Antibody changes against bacterioferritin-associated ferredoxin, round by round

The target is bacterioferritin-associated ferredoxin, possibly one domain of it: MYVCLCQGVTDGQIRDAIYEGCCSYKDVRQTLGVASQCGKCACLAKQVVRETLTELQATQAALPYPVEFTAA
The starting antibody, heavy-chain then light-chain variable domain, each numbered straight through from 1: VH: QVQLQQSGPEVVKPGASVKMSCKASGYNLIFHPIHWVRQKPGQGLDWIGYITFSYGTPDYDEKFKGKATLTSDTSTSTAYMELSSLRSEDTAVYYCARLVLYGPNPGLKDYWGQGTLVTVSS VL: DIVMTQSPDSLAVSLGERVTMNCKSSQSVFGSDIQISLLAWYQQKPGQSPKLLIYWASTRASGVPDRFSGSGSGTDFTLTISSVQAEDVAVYYCQQHSDGYTFGGGTKLEIK

Predicted complex (target, then binder):
């Protein structure tokens, strides 16, 4: 479903951007232009990003991100 | 196979402009901005900016605003950088790159073009 | 603008030695929304394009040998090569992507 009507961005496109390497809402906003025109969809877009990253971390569950990589 | 193919070397005089290209292939372009990086002879890497294929709005490092203009053409899968008012200190190799956006996917890697040498000589 | 400062500018070591090099940012590069330091390390061998070594301060990119490791957080970061090989002759750049995509000045590694 559409998350950003102004830019025509769907939740599927946000998930695909993360699968393609986006690792933050900032990356998704810069890549797809989410919330760049009006900002109305920022909260929902951030939620989709967070949920998608959490799901990927669980699927890649060998290492919890991100705190443990900074403890050198 | 991801490839970034850059246009050939340019030799120009001071005050001229140059427009170089970066043709991208082998991946879904809308998910990966093209970044541009300058490397002067014997010097380090300077980030210039990025351009998207999705909505086409560039972003620049402050020192390149007014010097560089980034555009893209999704129909030809090509990103462009135009450098204006060239001076001898603009002599450098200019790279386009698909940088890793750093997701948890272990298969991610960066891809760089071969570089375009711009020589500004009087 | 975030300034990235690398040290030393260059070093020369013998094969098999342990090498450390440092990268400092003028402000935190910690991504609070994802709890990750947005810091990468690149290797550029003579005559080649740069290549990603480390992302998220400490995660090795695909195909990067185990002798390369990254550490640090916030503003202070370190790249370590545990046992330097001949093919490691390169310039090493840190890069932040917290605000913009700023590179450090580089550290040149040579073999004595």
């Amino acid at each position: 479903m559409y998350v950003c009507l102004c830019q025509g961005v769907t939740d599927g496109q946000i998930r695909d951007a993360i699968y393609e390497g986006c690792c933050s809402y900032k990356d998704v906003r810069q890549t797809l232009g989410v919330a760049s025109q009006c900002g109305k969809c920022a909260c929902l877009a951030k939620q989709v990003v967070r949920e998608t990253l959490t799901e990927l971390q669980a699927t890649q569950a060998a290492l919890p991100y991100p705190v443990e990589f900074t403890a050198a | 196979q991801v490839q970034l193919q850059q246009s050939g070397p340019e030799v120009v005089k001071p005050g001229a402009s140059v427009k170089m290209s970066c043709k991208a292939s082998g991946y879904n372009l809308i998910f990966h901005p093209i970044h541009w990086v300058r490397q002067k002879p014997g010097q380090g890497l300077d980030w210039i900016g990025y351009i998207t294929f999705s909505y086409g709005t560039p972003d620049y490092d402050e020192k390149f605003k007014g010097k560089a203009t980034l555009t893209s053409d999704t129909s030809t899968s090509t990103a462009y950088m135009e450098l204006s008012s060239l001076r001898s200190e603009d002599t450098a190799v200019y790279y386009c790159a698909r940088l890793v956006l750093y997701g948890p996917n272990p298969g991610l890697k960066d891809y760089w073009g071969q570089g375009t040498l711009v020589t500004v000589s009087s | 603008d975030i300034v990235m400062t690398q040290s030393p500018d260059s070093l020369a070591v013998s094969l098999g030695e342990r090498v450390t090099m440092n990268c400092k940012s003028s402000q935190s590069v910690f991504g609070s929304d994802i709890q990750i330091s947005l810091l990468a390390w690149y290797q550029q061998k003579p005559g080649q394009s740069p290549k990603l070594l480390i992302y998220w301060a400490s995660t090795r990119a695909s195909g990067v040998p185990d002798r390369f490791s990254g550490s640090g957080s916030g503003t202070d970061f370190t790249l370590t090569i545990s046992s330097v090989q001949a093919e490691d002759v390169a310039v090493y750049y840190c890069q932040q992507h917290s605000d913009g995509y700023t590179f450090g000045g580089g550290t040149k590694l040579e073999i004595k």

Every structure and every binding effect described here is computed; nothing has been measured in a lab.

1. Leucine in place of Ile30 and tyrosine in place of Phe31 (both first heavy-chain loop), plus arginine in place of Ser54 (second heavy-chain loop) — predicted call: worse. The starting design has no binding mode the model trusts, and neither does this variant, so there are no contacts to compare at any of the three positions. The contacts can't explain the drop, and nothing separates the three changes. The starting design remains the template.

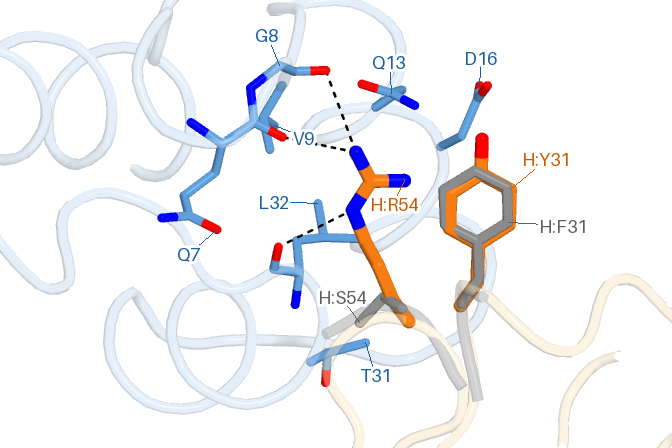
Close-up of tyrosine at heavy-chain position 31 and arginine at 54, new side chains in orange and old ones in gray, with target residues Gln7, Gly8, Val9, Gln13, Asp16, Thr31 and Leu32 in blue. Each close-up shows one of several predicted models, with close polar atoms joined by dashes; only those that persist from model to model count as bonds in the text.

2. Introducing tyrosine in place of heavy-chain Phe31, arginine in place of heavy-chain Ser54 and threonine in place of heavy-chain Tyr55 (second loop) into the binder is predicted to raise its affinity for the target. Now there is a pose to read. Heavy-chain Tyr31 lies against target Gln13, Asp16, Ala17, Glu20 and Leu32. The Arg54 side chain hydrogen-bonds to the backbone of target Gln7, Gly8 and Leu32, and also packs against Leu32. Thr55 makes only light contact with target residues 30 to 33. A long, polar arginine plausibly suits exposed backbone, though the three changes can't be credited separately. All three go into the template.

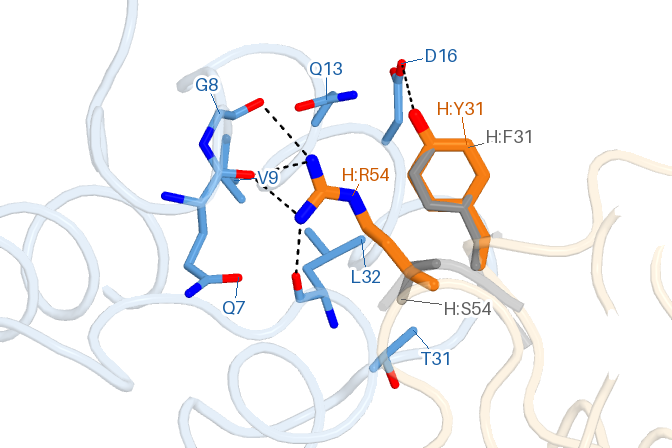
Close-up of tyrosine at heavy-chain position 31 and arginine at 54, with target residues Gln7, Gly8, Val9, Gln13, Asp16, Thr31 and Leu32.

3. Change: alanine in place of heavy-chain Ile30, with methionine in place of Ile34 and proline in place of Leu38 in the first light-chain loop. Predicted effect on the binder's hold on the target: looser. In the template, light-chain Ile34 packs against target Cys23 and Leu53, and its backbone hydrogen-bonds to Gln57. Heavy-chain Ile30 grazes target Thr31 and Leu32, and light-chain Leu38 grazes Cys23. With the changes in, the model loses its trusted pose and none of these contacts can be confirmed. Proline restricts a loop's backbone, which may be part of the trouble, but the round can't single it out. The template is unchanged.

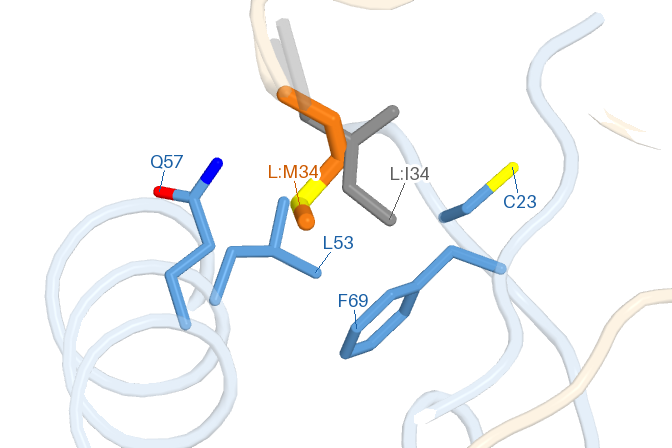
Close-up of methionine in place of light-chain Ile34, with target residues Cys23, Leu53, Gln57 and Phe69.

4. If serine in place of heavy-chain Pro33, lysine in place of heavy-chain Arg54, alanine in place of heavy-chain Leu108 (third loop) and threonine in place of light-chain Ile34 are tested together, the design should come out behind the template. Before the changes, Arg54 holds the backbone of target Gln7, Gly8 and Leu32, light-chain Ile34 packs on Cys23 and Leu53, and Pro33 and Leu108 make slight contact with Thr31 and with Tyr19 and Glu20. Afterwards no reliable pose remains. Three of the four changes trim or remove nonpolar side chains, and lysine offers fewer hydrogen-bonding groups than arginine; either could contribute. None is kept.

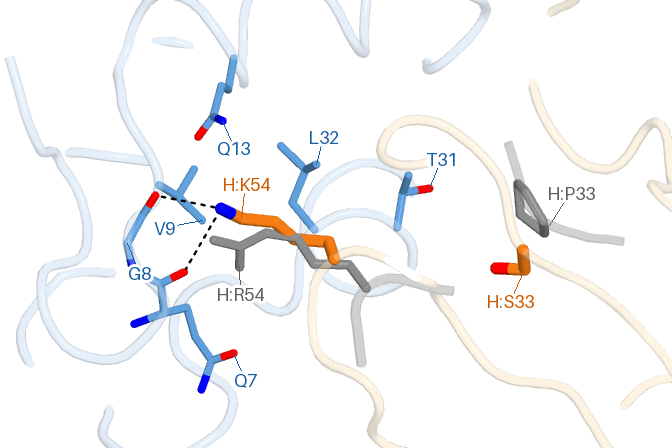
Close-up of lysine in place of heavy-chain Arg54 and serine in place of heavy-chain Pro33, with target residues Gln7, Gly8, Val9, Gln13, Thr31 and Leu32.

5. Proline in place of heavy-chain Leu101 (third loop) and methionine in place of light-chain Ile36 (first loop) — predicted call: better. The contacts say little about why. Heavy-chain position 101 has no lasting contact with the target as leucine or as proline. Light-chain position 36 goes from no lasting contact to a light touch on target Gln57, which looks too small to account for the gain. Both changes join the template, without a clear reason for either.

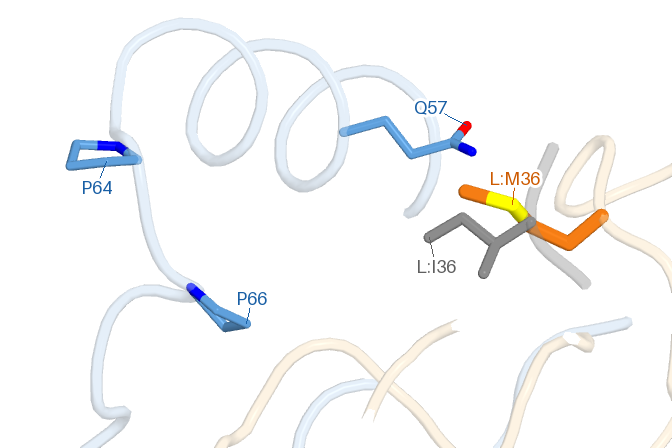
Close-up of methionine in place of light-chain Ile36, with target residues Gln57, Pro64 and Pro66.

6. Introducing serine in place of heavy-chain Thr52 (second loop) and valine in place of light-chain Ser98 (third loop) into the binder is predicted to raise its affinity for the target. Thr52 only skims target Gln30 and Thr31, whereas the Ser52 side chain hydrogen-bonds to the backbone of Thr31 and packs on that residue. Serine is smaller than threonine and keeps the hydroxyl, which may let it fit closer. Light-chain position 98 has the same slight contact with target Lys26 either way. Elsewhere, heavy-chain Pro104 now packs on target Ile18 and Leu53, and the Asn105 side chain hydrogen-bonds to the backbone of Tyr19. Both changes are carried forward.

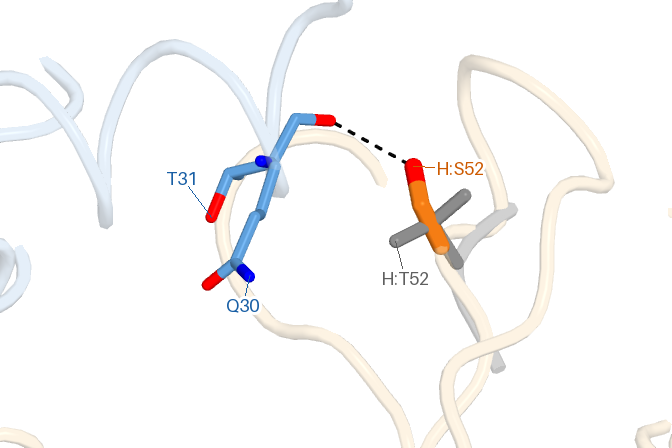
Close-up of serine in place of heavy-chain Thr52, with target residues Gln30 and Thr31.

7. Change: phenylalanine in place of heavy-chain Ile30, lysine in place of heavy-chain Asn105, leucine in place of light-chain Met36 and aspartate in place of light-chain Val98. Predicted effect on the binder's hold on the target: looser. Some of the new contacts look attractive: Lys105 forms a salt bridge with target Glu20, the backbone of light-chain Asp98 hydrogen-bonds to Lys26, and light-chain Tyr101 hydrogen-bonds to Gln30. But Asn105's bond to the Tyr19 backbone goes, as do Tyr31's packing on Gln13, Ser52's packing on Thr31 and a backbone-to-backbone bond between heavy-chain Gly103 and target Gly21. Positions 30 and 36 keep their light contacts. Perhaps the new charge pair doesn't repay those losses. The template stays put.

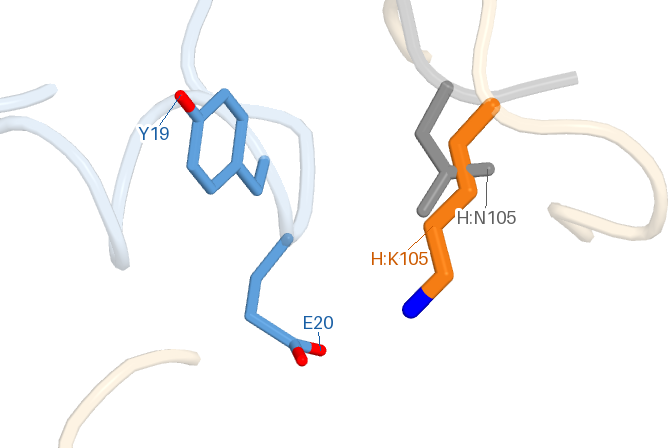
Close-up of lysine in place of heavy-chain Asn105, with target residues Tyr19 and Glu20.

8. If histidine in place of heavy-chain Pro101 and serine in place of heavy-chain Leu108 are tested together, the design should come out behind the template. Pro101 now packs on target Gly21, and His101 has no lasting contact. Leu108 packs on the target's Glu20, while Ser108 only grazes Tyr19, Glu20 and Gly21. Also missing are Ser52's packing on Thr31, Gly103's backbone bond with Gly21 and Pro104's packing on Ile18. Serine is smaller and more polar than leucine, so less packing at 108 is no surprise, but the two changes can't be weighed apart. Neither is kept.

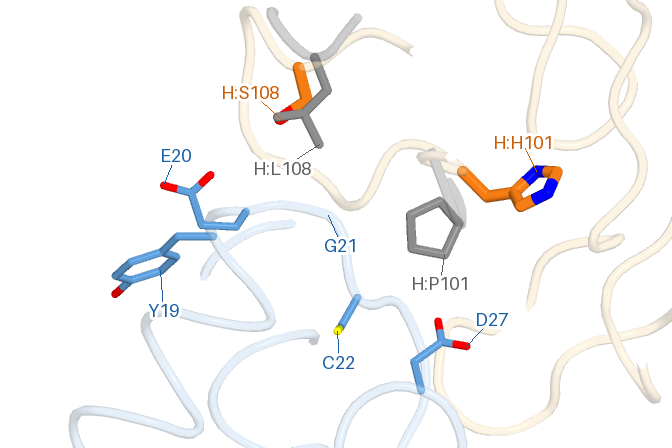
Close-up of serine in place of heavy-chain Leu108 and histidine in place of heavy-chain Pro101, with target residues Tyr19, Glu20, Gly21, Cys22 and Asp27.

9. Leucine in place of Pro33, methionine in place of Tyr102, proline in place of Gly103 and arginine in place of Pro104, all heavy-chain — predicted call: better. Leu33 packs on target Gln30 as well as Thr31. Tyr102 had only brushed Gly21 and Cys23; Met102 packs on Ile18, Gly21 and Cys23 and bonds backbone to backbone with Gly21. That replaces the bond lost at 103, where proline has no lasting contact. Arg104 keeps packing on Leu56 but drops Ile18 and Leu53. Heavy-chain Val100 now packs on Gly21 and Pro101 on Asp27, while Ser52's packing, Asn105's bond to Tyr19 and light-chain Ile34's contact with Cys23 go. Methionine's flexible, nonpolar side chain may help, but the four changes arrive together. All four enter the template.

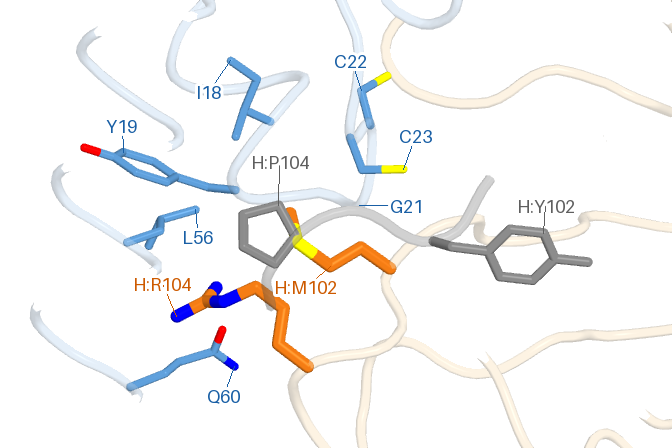
Close-up of arginine in place of heavy-chain Pro104 and methionine in place of heavy-chain Tyr102, the old binder laid onto the new pose, with target residues Ile18, Tyr19, Gly21, Cys22, Cys23, Leu56 and Gln60.

10. Introducing phenylalanine in place of heavy-chain Tyr50 (second loop) and glutamate in place of light-chain Asp99 (third loop) into the binder is predicted to leave its affinity for the target about the same. Phe50 packs on target Gln30 just as Tyr50 does, which suggests the aromatic ring matters more here than the hydroxyl. Light-chain Asp99 has a salt bridge with target Lys26; Glu99 has the same charge but only a slight contact. Losing that bridge carries no visible penalty in this pairing. The template is not replaced.

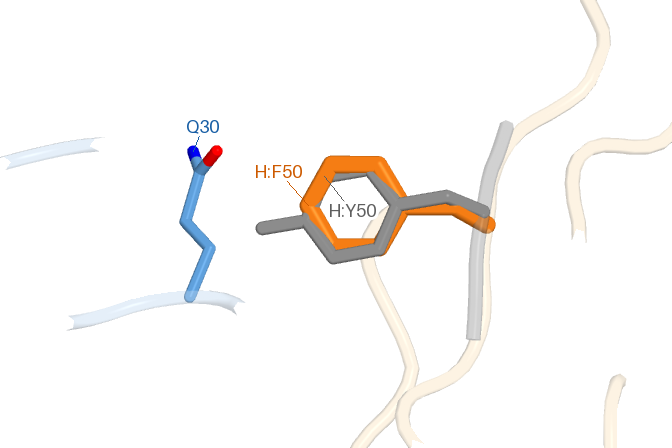
Close-up of phenylalanine in place of heavy-chain Tyr50, with target residue Gln30.

11. Change: lysine in place of heavy-chain Tyr31, lysine in place of heavy-chain Tyr50, glutamate in place of heavy-chain Pro101 and phenylalanine in place of light-chain Gly100. Predicted effect on the binder's hold on the target: much looser. Lys31 gains a salt bridge with target Asp16 but gives up Tyr31's packing on Gln13, Ala17 and Leu32. Lys50 still packs on Gln30 and adds a hydrogen bond to it. Glu101 bonds backbone to backbone with Gly21 and packs on Cys23, yet sits near Asp27, and two negative charges repel. Light-chain Phe100 loses a slight contact with Lys26. The repulsion and the lost packing are both plausible causes, with no way to divide the blame. All four are dropped.

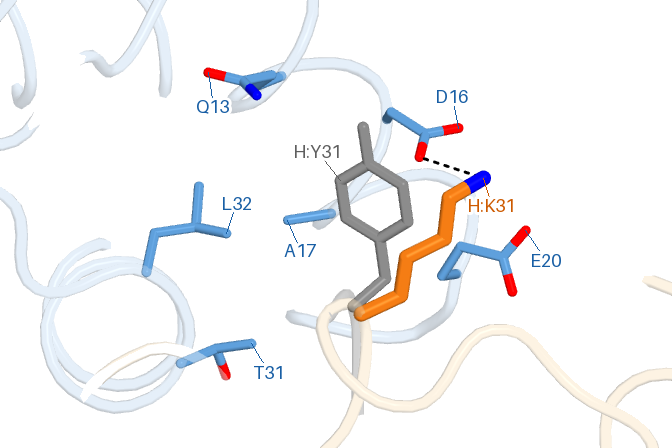
Close-up of lysine in place of heavy-chain Tyr31, with target residues Gln13, Asp16, Ala17, Glu20, Thr31 and Leu32.

12. If methionine in place of heavy-chain Tyr31, valine in place of light-chain Ile34 and leucine in place of light-chain Val98 are tested together, the design should come out about level with the template. Met31 loses Tyr31's hydrogen bond to target Asp16 and its packing on Leu32, but still covers Gln13, Asp16, Ala17 and Glu20. Light-chain Val34 keeps its backbone bond to Gln57 and its packing on Leu53, trading packing on Gln57 for Cys23. Leu98 loses the backbone bond to Lys26. Ser52 packs on Thr31 again, the Thr57 backbone bonds to Gln30, and Pro101 moves from Asp27 to Cys23. Gains and losses may simply offset. The template holds.

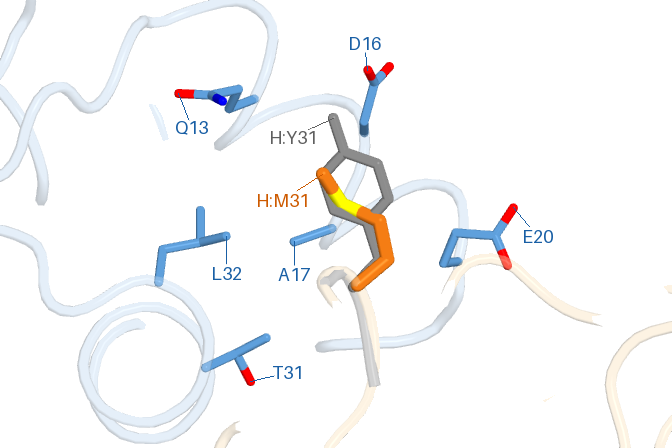
Close-up of methionine in place of heavy-chain Tyr31, with target residues Gln13, Asp16, Ala17, Glu20, Thr31 and Leu32.

13. Tyrosine in place of His32 (first loop), phenylalanine in place of Asn105 and isoleucine in place of Leu108, all heavy-chain — predicted call: no real difference. His32 and Tyr32 both pack on and hydrogen-bond to target Glu20, with tyrosine adding a bond to its backbone. Asn105 packs on Phe69; Phe105 turns to Tyr19 and Leu56 instead. Ile108 packs on Glu20 as leucine does, as expected for two nonpolar side chains of the same size. Arg104 also gains packing on Gln60, and light-chain Ile34 on Cys23. The extra contacts bring no predicted gain, and the template stays.

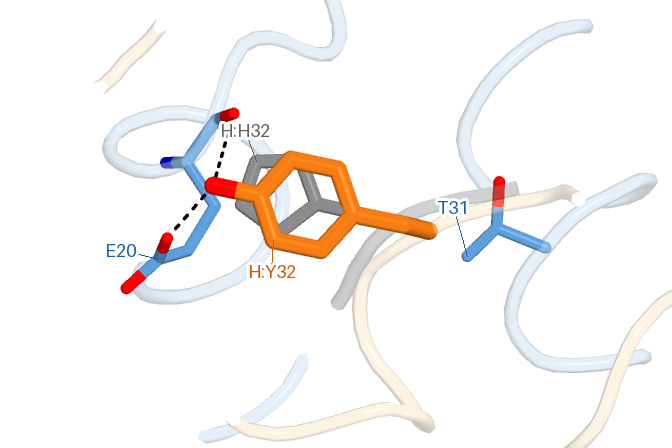
Close-up of tyrosine in place of heavy-chain His32, with target residues Glu20 and Thr31.

14. Introducing serine in place of heavy-chain Arg54 and serine in place of light-chain Gly100 into the binder is predicted to leave its affinity for the target about the same. On paper this removes a lot: Arg54's hydrogen bonds to the backbone of target Gln7, Gly8 and Leu32 disappear, and Ser54 just grazes Thr31 and Leu32. Light-chain position 100 touches Lys26 lightly either way. Arg104 picks up packing on Tyr19 and light-chain Ile34 on Cys23, which may compensate in part. Arg54 remains in the template, but its bonds look less decisive than their number suggests.

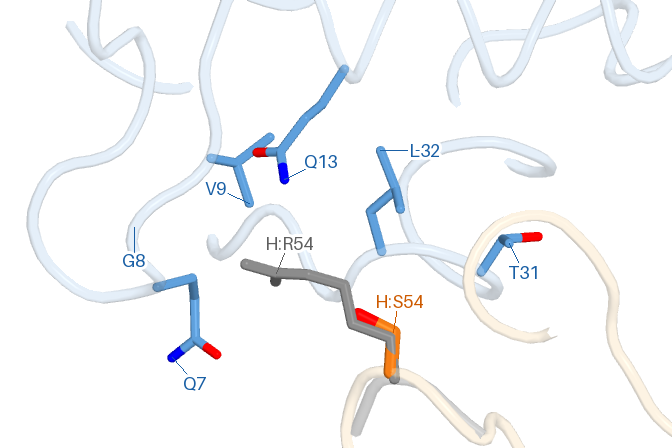
Close-up of serine in place of heavy-chain Arg54, with target residues Gln7, Gly8, Val9, Gln13, Thr31 and Leu32.

15. Change: phenylalanine in place of heavy-chain Tyr31, tryptophan in place of heavy-chain Tyr50, isoleucine in place of heavy-chain Leu108 and phenylalanine in place of light-chain Tyr101. Predicted effect on the binder's hold on the target: neither clearly tighter nor looser. Phe31 keeps all of Tyr31's packing and loses only the hydrogen bond to target Asp16. Trp50 still packs on Gln30, and Ile108 on Glu20. Light-chain Phe101 loses the bond to Gln30, and Pro101 its packing on Asp27. Retained aromatic and nonpolar packing probably explains the steadiness. The template carries on unchanged.

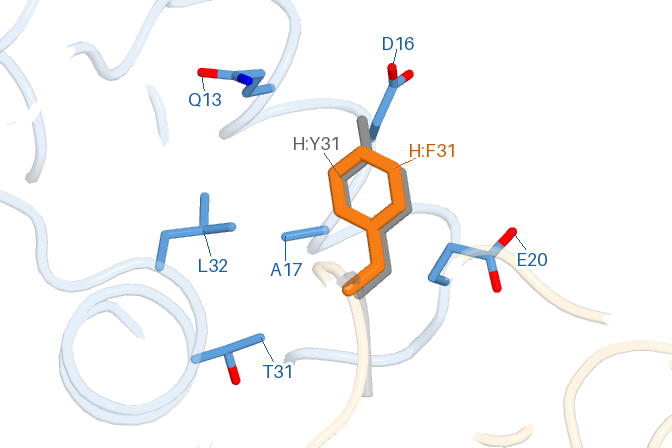
Close-up of phenylalanine in place of heavy-chain Tyr31, with target residues Gln13, Asp16, Ala17, Glu20, Thr31 and Leu32.

16. If glycine in place of heavy-chain Ser52 and glutamine in place of light-chain Leu38 are tested together, the design should come out behind the template. Gly52 has no side chain to bond to the backbone of target Thr31, and only skims Gln30. Light-chain position 38 keeps its slight contact with Cys23. Tyr50 gains a bond to Asp27, and Thr55 gains one to the Gln30 backbone plus packing on Leu32. Against that, Arg54 loses its bond to Gly8, Pro101 its packing on Asp27 and Met102 its packing on Ile18. The lost serine hydroxyl is a reasonable suspect, not a proven one. Neither change is kept.

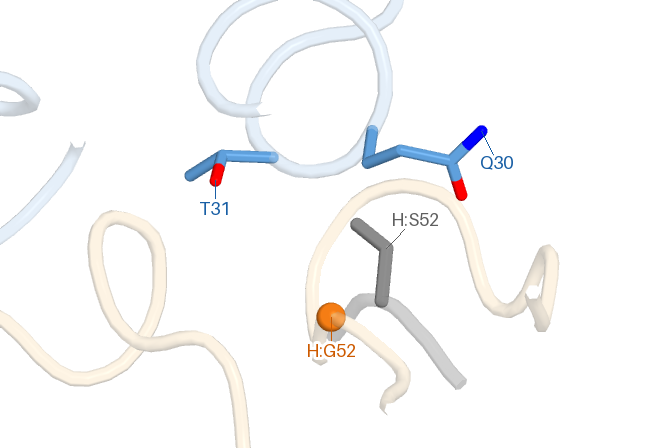
Close-up of glycine in place of heavy-chain Ser52, with target residues Gln30 and Thr31.

The overall best is therefore the template from round 9, predicted to be far better than the starting design and, unlike it, modelled with a confident interface: VH: QVQLQQSGPEVVKPGASVKMSCKASGYNLIYHLIHWVRQKPGQGLDWIGYISFRTGTPDYDEKFKGKATLTSDTSTSTAYMELSSLRSEDTAVYYCARLVPMPRNPGLKDYWGQGTLVTVSS VL: DIVMTQSPDSLAVSLGERVTMNCKSSQSVFGSDIQMSLLAWYQQKPGQSPKLLIYWASTRASGVPDRFSGSGSGTDFTLTISSVQAEDVAVYYCQQHVDGYTFGGGTKLEIK

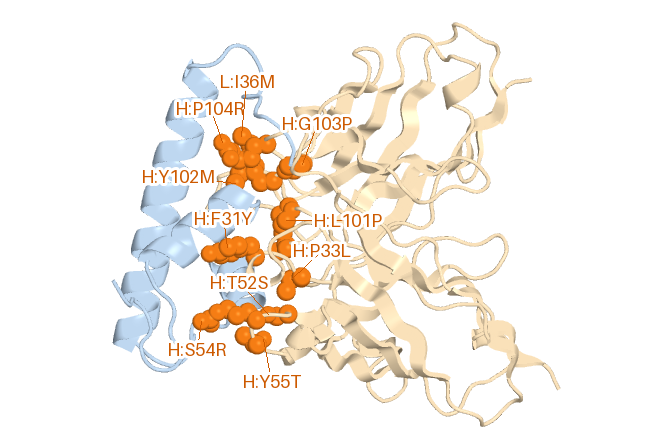
The whole final complex, target in pale blue and binder in pale orange, with side chains that differ from the starting design as orange spheres.

What does this target want from a binder? The predictions favor a mostly heavy-chain interface with light-chain support. At heavy-chain 31, use a broad, largely nonpolar side chain: tyrosine, phenylalanine and methionine come out level, while lysine appears only in the round that fell furthest. Position 50 suits an aromatic, with the same warning about lysine. Leucine or isoleucine fits at 108; alanine and serine appear only in losing rounds. At 52, a small side chain with a hydroxyl looks best, and glycine is a risk.

In the third heavy-chain loop, Pro101 and Met102 cover the target around Gly21. Avoid glutamate at 101, close to the target's Asp27. At 32, histidine and tyrosine both hold Glu20. Arginine at 54 makes good modelled bonds but seems replaceable by serine, at least alongside a change at light-chain 100.

On the light chain, position 34 favors isoleucine or valine against Leu53, with methionine and threonine seen only in losing rounds. Asp99 pairs with Lys26, though glutamate without that salt bridge comes out level. Most changes were made in groups, so treat these as leanings. The broader lesson is that one new salt bridge or hydrogen bond did not rescue a design that lost packing elsewhere.